Antibody Fv designs against an Imm40 family immunity protein

The target was an Imm40 family immunity protein from an uncultured Bacteroides sp., possibly a single domain of it.

Target sequence: MDKLDRVDEIMLRNGISLTKEGLGAWGHNRINSLIAIAKLYNLKVPILGGDVCIMDDKGKFHLTYDNWYCNRNIDESSNDYAQRSCLAAESYIRKYHIEDKQGTILFILVLDIPHRTDFYKDYYNNY

Starting Fv, with heavy (HC) and light (LC) chains each numbered sequentially: VH: EVQLVESGGGLVQPGGSLKLSCAASGFSLNNKWIHWVRQASGKGLEWVGRIENKLDNYATAYAASMRGRLTISRDDSKNTAFLQMNSLKSDDTAMYYCVIEHFNVFDQWGQGTLVTVSS VL: DIVMTQSPLSLSVTPGEPASISCRSSQSLDDGDTPGVLEWYLQKPGQSPQPLIYLISQRASGVPDRFSGSGSGTDFTLKIIRVEAEDAGTYYCMQRSDEASTFGQGTRLEIK

The predicted pose of the binder on its target:
């Protein structure tokens, strides 16, 4: 199974599809996001950042406009960047709080994988 | 070889202070969260506190029963963490473990260092 | 701090039989209000604890598939399908929140 197939399995597993919203992305609750990040870390897949949204009880998607990002440092190796960016994502997601929440908190991970730019292009074009 | 070794335990009188050390070898502490867990003889595990990594600004958290009496610190250049305990009581007598958190798991535990608080 | 309560506190099981250990939290874990997660650890006699389950249901590296974790809200369960002699020891649940972690009081598993 190639690396991209493994990434697709990780993102599909227990994800809530945002394709109906035109996003072409997966949302994961906190626990499933943390599981996904641990697996991406072992695959050395960098996480560029992510967005936080809320899915209401009718399945409607609402942006919180909360996000994080982790830029690659100058002269940072791909493996070091993958490691650091996964740790940054984990730290943000474990600590994330929103008061007076009105639904399910979902995290959208934005991955740095060469053959998936169309996936993230659809996501950004619809936001 | 990956090792995590606690030191600094011993006998201390009530009201006294003690500083425990946790030295890592064979791996870097830099991106790890470091926890202290204690266990009194014949009793269960009790989380004492933690110190987070540089990314998280070395934030600390402590068990409610221990707040105000402990300070956890680290020196990443020496690959070492510390637990400063003050105002020790007899019920602080326990084995103290240094524990490394790796992606939501306490997966590396030291052998422990014994602290005995007795007159 | 979140209080974790285990049941039973002691369990004696014939080899090959199932075992089930319950863990309850004083408030809900990771239901959107509390960013806590639930883990299980085994301490064998004379040893440091070792991880079994993290993130409620994920087996730690090297843990046999006879171990499984489940639960949500305040109620969590560790199950062993067929207990083996090497499973003897004390089992702890632990919650991890952004401020503090707490262990349950432990469940001693003996093999008949």
């Amino acid at each position: 199974m190639d690396k991209l197939d493994r990434v697709d399995e990780i993102m599909l597993r227990n994800g809530i599809s945002l394709t109906k919203e035109g996003l072409g992305a997966w949302g994961h609750n906190r626990i499933n996001s943390l599981i996904a990040i641990a697996k991406l870390y072992n695959l050395k897949v960098p996480i560029l950042g992510g967005d936080v949204c809320i899915m209401d009880d009718k399945g409607k998607f609402h942006l919180t406009y909360d996000n994080w990002y982790c830029n690659r440092n100058i002269d940072e190796s791909s493996n070091d960047y993958a490691q650091r960016s996964c740790l940054a994502a984990e730290s943000y997601i474990r600590k994330y709080h929103i008061e007076d929440k009105q639904g399910t908190i979902l995290f959208i991970l934005v991955l740095d994988i060469p053959h998936r730019t169309d996936f993230y292009k659809d996501y950004y074009n619809n936001y | 070889e990956v090792q995590l070794v606690e030191s600094g335990g011993g006998l201390v009188q009530p009201g006294g202070s003690l500083k425990l050390s946790c030295a890592a070898s064979g791996f870097s502490l830099n991106n790890k969260w470091i926890h202290w867990v204690r266990q009194a003889s014949g009793k269960g595990l009790e989380w004492v506190g933690r110190i987070e990594n540089k990314l998280d600004n070395y934030a600390t958290a402590y068990a409610a029963s221990m707040r105000g009496r402990l300070t956890i610190s680290r020196d990443d250049s020496k690959n070492t963490a510390f637990l400063q305990m003050n105002s020790l009581k007899s019920d602080d007598t326990a084995m103290y473990y240094c524990v490394i958190e790796h992606f939501n798991v306490f997966d590396q535990w030291g052998q422990g260092t014994l602290v005995t608080v007795s007159s | 701090d979140i209080v974790m309560t285990q049941s039973p506190l002691s369990l004696s099981v014939t080899p090959g039989e199932p075992a089930s250990i319950s863990c309850r939290s004083s408030q809900s874990l990771d239901d959107g209000d509390t960013p806590g997660v639930l883990e299980w650890y085994l301490q064998k006699p004379g040893q440091s604890p070792q991880p079994l389950i993290y993130l409620i249901s994920q087996r730690a590296s090297g843990v046999p598939d006879r171990f499984s974790g489940s639960g949500s809200g305040t109620d969590f369960t560790l199950k062993i399908i067929r207990v083996e002699a090497e499973d003897a020891g004390t089992y702890y649940c632990m919650q991890r929140s952004d401020e503090a972690s707490t262990f349950g009081q432990g469940t001693r598993l003996e093999i008949k």

All structures and binding outcomes here came from computation, and none was measured.

Each mutant was built on and compared with the reference, meaning the best design so far, initially the starting Fv. The first carried LC D33Q in CDR-L1, where the aspartate only grazed target H97. Once the edit was made, the predicted interaction stayed about as strong, and the reference was kept. The glutamine brushed the target loop from H97 to K101 without settling on it, while HC N104 lost its hydrogen bond to target E90. Such light contact probably added little.

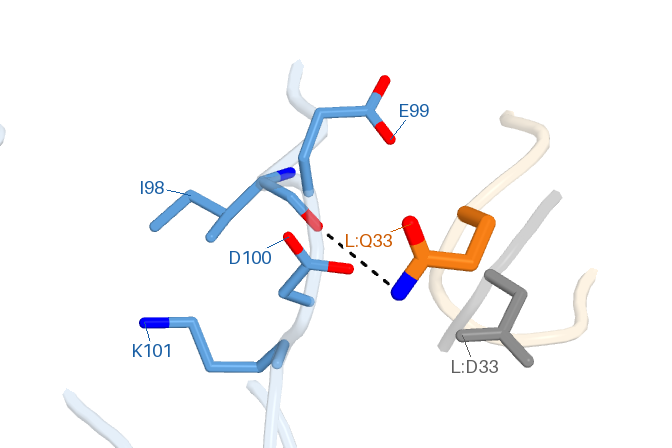
LC D33Q beside target I98, E99, D100 and K101, with the old side chain gray, the new one orange and target residues blue. Here and below, any dashes link polar atoms that lie close in one sampled model; the text follows the consensus of the predictions, so the two can differ.

LC P35M, in the same loop, replaced a proline that lay against target R30 and H97. Predicted affinity was maintained, and the edit was not adopted. Methionine kept R30 but let go of H97. Hydrogen bonds appeared from HC H102 to target Y41 and from LC D33 to the backbone of target E99, so gains and losses may have cancelled.

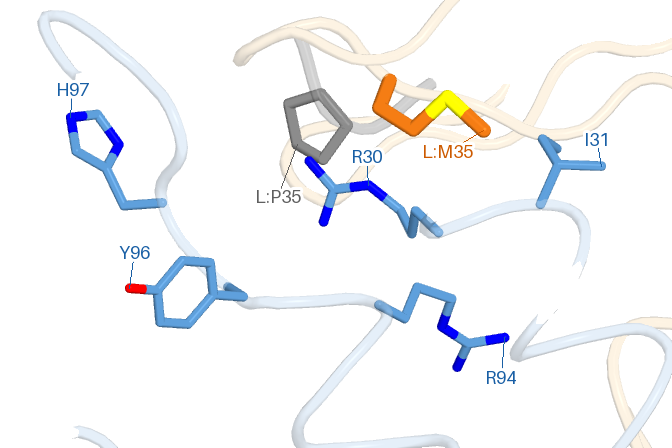
LC P35M with target R30, I31, R94, Y96 and H97.

LC V37L enlarged a CDR-L1 valine at the edge of target I31 and L34. It was expected to lower affinity and was dropped. The mutant could not be placed on the target with confidence, so there were no reliable contacts to explain the loss.

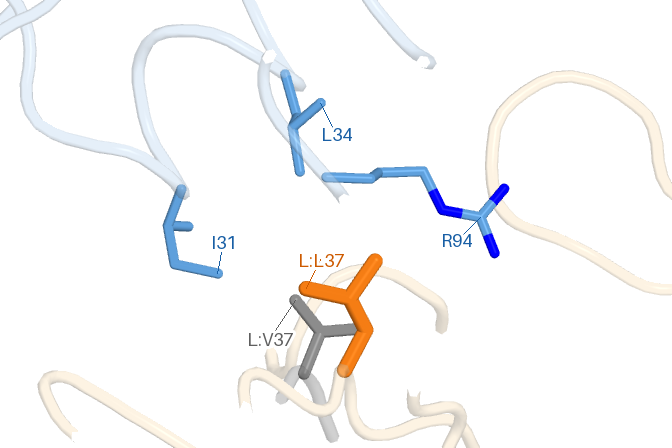
LC V37L near target I31, L34 and R94.

LC R96E reversed the charge of a CDR-L3 arginine that sat close to target R94. With this edit, the modelled interaction was greatly strengthened, and the mutant became the reference. The glutamate formed a salt bridge with R94. The likely reason for so large a gain was that one substitution both removed a repulsion between positive charges and put an attraction in its place.

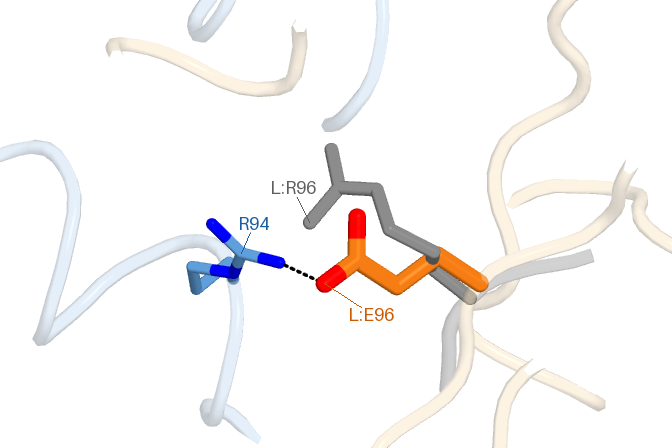
LC R96E and target R94.

The next mutant combined HC F103L with LC P35F. In CDR-H3, the phenylalanine had rested on target A38, Y41, C86, L87 and E90, while the LC proline touched target R30 and H97. Computed affinity improved, and both edits were carried forward. HC L103 held only Y41, and LC F35 lay on R30 and L34. HC L55 shifted from target A88 to S91, and HC D56 packed against target K95. The aromatic ring may have covered the helical surface at L34 better than proline did, but neither edit could be credited alone.

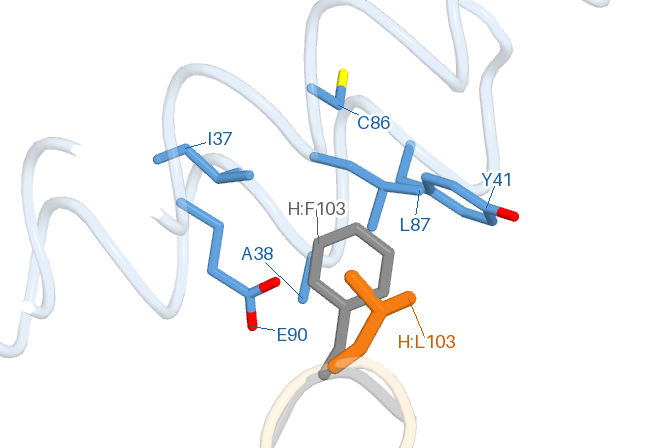
HC F103L among target I37, A38, Y41, C86, L87 and E90.

HC L55Y changed the CDR-H2 leucine now resting on target S91. It was expected to weaken binding, and the reference stood. The tyrosine touched target R84 instead, which suggested that the larger ring did not fit the leucine's place on the helix.

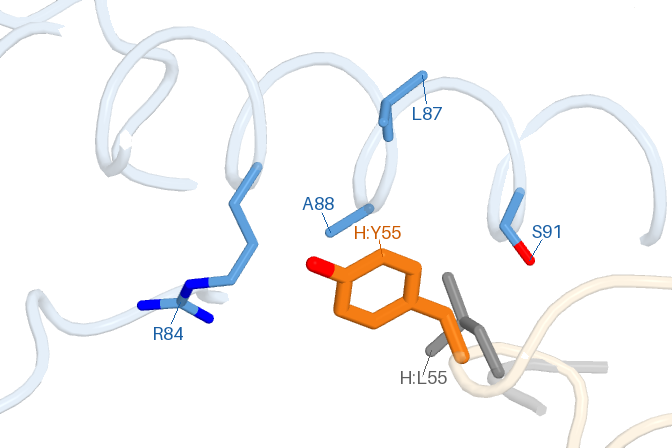
HC L55Y with target R84, L87, A88 and S91.

HC E52Q and LC D98Y together removed two acids. The CDR-H2 glutamate had formed a salt bridge with target K95, and the CDR-L3 aspartate had only skimmed target R94. Once both edits were made, the predicted interaction was undermined, and neither was kept. HC Q52 found no stable partner, LC Y98 leaned on K95, and HC L55 slid back to target A88. The lost salt bridge was a plausible cause, though the tyrosine could also have contributed.

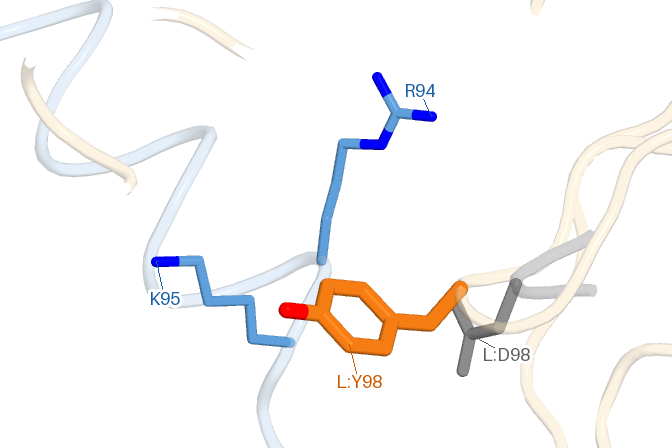
LC D98Y beside target R94 and K95.

LC F35P and LC E96R restored two starting residues, replacing the phenylalanine on target R30 and L34 and the glutamate paired with target R94. Modelled affinity worsened, so the reference was unchanged. The proline reached only R30, and the arginine again faced a like charge. Among smaller shifts, LC V37 settled on target I31 and HC D56 stopped packing on target K95. The renewed repulsion probably mattered, given the earlier result at LC 96, but the proline's share was not separated out.

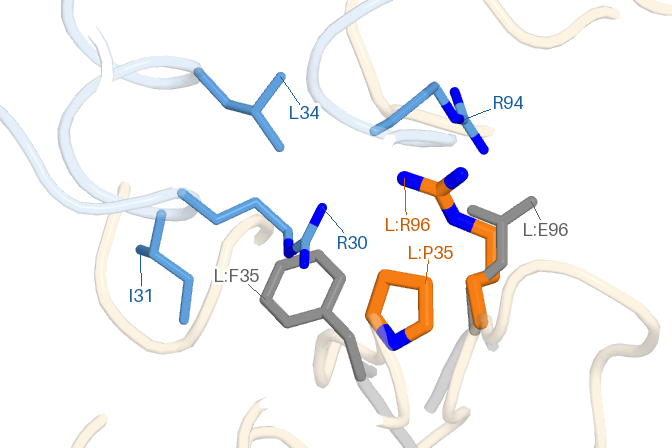
LC F35P and LC E96R with target R30, I31, L34 and R94.

HC N31Y altered a CDR-H1 asparagine lying against target L87. It was expected to leave affinity intact and was not taken up. The tyrosine kept L87 and reached target R84, while HC L55 moved from target S91 to L87. There seemed to be room for a ring here, but little to gain from it.

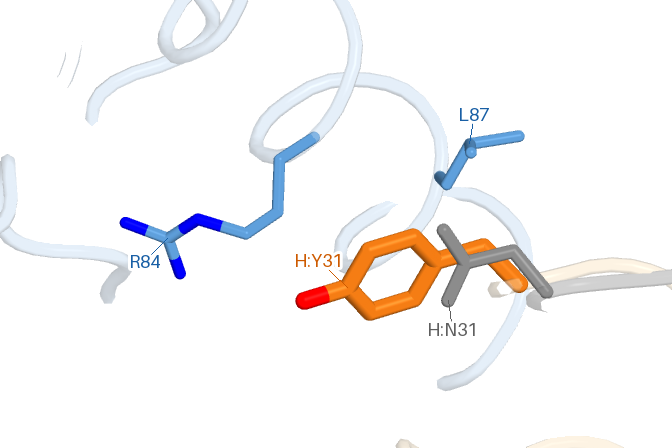
HC N31Y with target R84 and L87.

LC L55Y, in CDR-L2, replaced a leucine seated on the hydrophobic patch of target I31, L34 and I35. After this edit, the computed interaction was much weaker, and the mutant was discarded. Tyrosine touched the same residues, so the contacts did not explain the drop. A bulkier, rigid side chain with a polar tip may have fitted this aliphatic surface poorly.

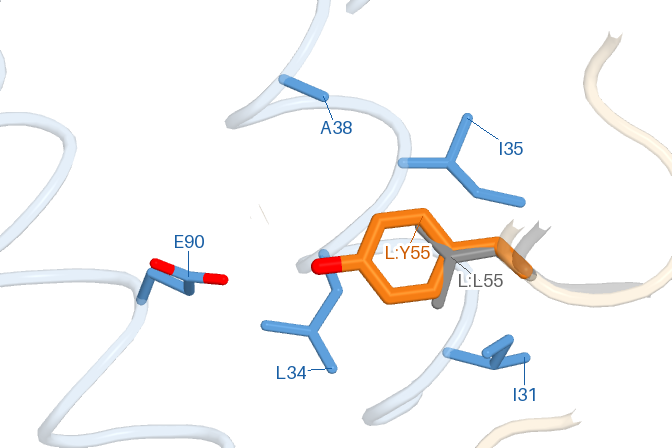
LC L55Y against target I31, L34, I35, A38 and E90.

LC D98G removed the aspartate side chain on the fringe of target R94. Predicted affinity held level, and the reference stayed. Glycine made no lasting contact, so the aspartate appeared dispensable. This pointed to HC E52Q or the added tyrosine, rather than the missing aspartate, as the problem in the earlier pair.

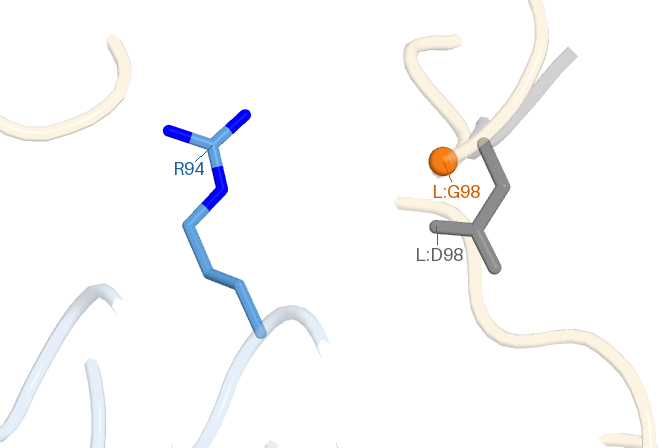
LC D98G near target R94.

HC N104S shortened a CDR-H3 asparagine that was hydrogen-bonded to target E90 and R94. Affinity was expected to remain about the same, and the asparagine was retained. Serine kept both partners and added a bond from its backbone to E90, while the packing of HC L55 on target S91 and HC D56 on target K95 was lost. Either small polar residue apparently served here.

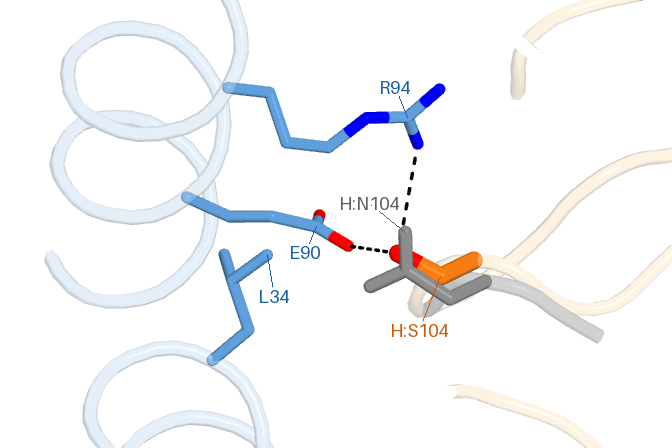
HC N104S with target L34, E90 and R94.

LC G32P replaced a CDR-L1 glycine that scarcely reached target K101. With proline in place, the modelled interaction was preserved without improving, and the edit was set aside. The ring rested on K101, and LC V37 met target I31. The loop seemed to tolerate stiffening, but the extra packing was probably too peripheral to matter.

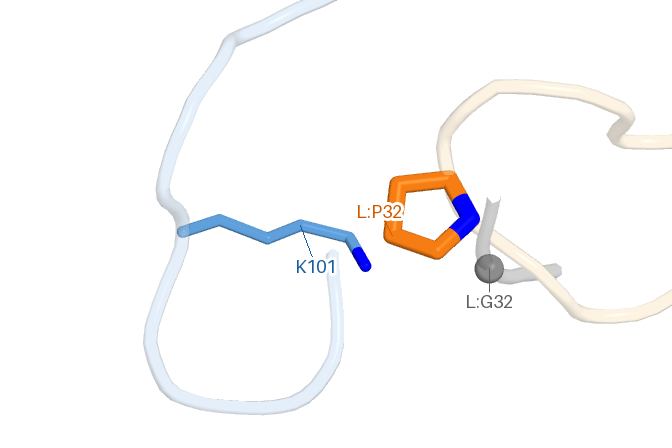
LC G32P and target K101.

LC L55Y was then paired with LC S57R in CDR-L2. The leucine had covered target I31, L34 and I35, and the serine had been in faint contact with I35. Computed affinity fell sharply, and both edits were rejected. The tyrosine lost I31 and hydrogen-bonded to target E90, which HC N104 released, while the arginine bonded to target N32. Since LC L55Y alone had also caused a large predicted loss, it was the likely cause, and the new hydrogen bonds did not rescue it.

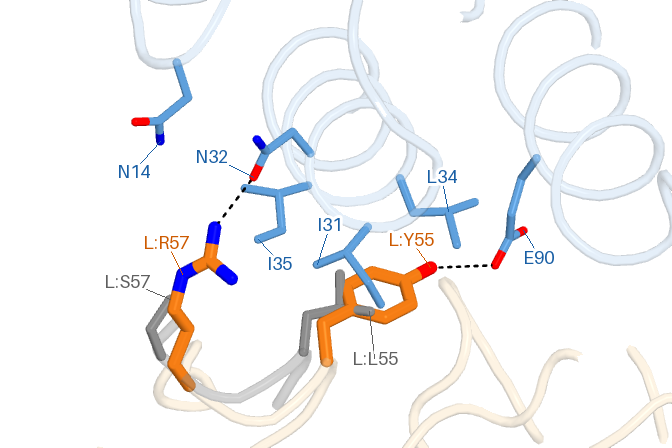
LC L55Y and LC S57R with target N14, I31, N32, L34, I35 and E90.

LC D33Q was tried again on the current reference, in which the aspartate had no consistent target contact. This time it was expected to raise affinity, and the mutant became the reference. Q33 hydrogen-bonded through its backbone to target R30, bonded to the backbone of target E99 and packed on target K101. A longer, neutral side chain may have suited this partly acidic loop. Because the same edit had made no clear difference in the starting Fv, its benefit probably depended on the edits adopted since, perhaps the nearby LC F35.

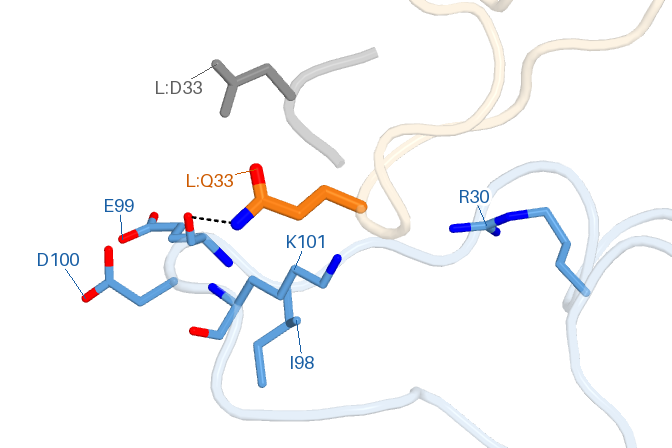
LC D33Q with target R30, I98, E99, D100 and K101, the old binder overlaid on the new pose.

That mutant was the best overall. It carried HC F103L and LC D33Q, P35F and R96E, and was predicted to bind far better than the starting Fv, with a confidently modelled interface.

Final sequence: VH: EVQLVESGGGLVQPGGSLKLSCAASGFSLNNKWIHWVRQASGKGLEWVGRIENKLDNYATAYAASMRGRLTISRDDSKNTAFLQMNSLKSDDTAMYYCVIEHLNVFDQWGQGTLVTVSS VL: DIVMTQSPLSLSVTPGEPASISCRSSQSLDDGQTFGVLEWYLQKPGQSPQPLIYLISQRASGVPDRFSGSGSGTDFTLKIIRVEAEDAGTYYCMQESDEASTFGQGTRLEIK

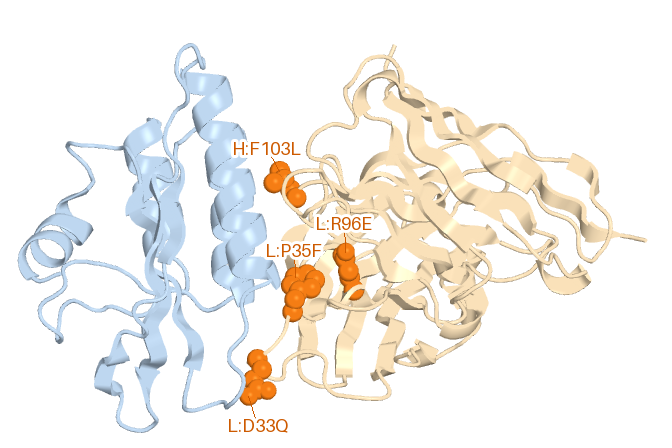
The whole final complex, with the target pale blue, the binder pale orange and side chains that differ from the start as orange spheres.

The predictions favored acidic side chains facing target R94 and K95. LC E96 and HC E101 paired with R94, and HC E52 and D56 with K95, while HC W33 packed on both. Only the charge at LC 96 was tested in isolation. Target I31, L34 and I35 suited compact aliphatic residues, LC V37 and L55, and leucine was also preferred over tyrosine at HC 55, beside target S91. LC F35 on target R30 and L34 and HC L103 on target A38 and Y41 were favored as a pair. A small polar residue at HC 104 served target E90 and R94, and glutamine at LC 33 helped at the E99 to K101 loop once the other edits were present.

The changes to avoid, by these predictions, were a positive charge at LC 96, tyrosine at position 55 of either chain (especially the LC), leucine at LC 37, and probably the loss of the acid at HC 52. Extra packing from HC 31 or LC 32 brought no predicted benefit.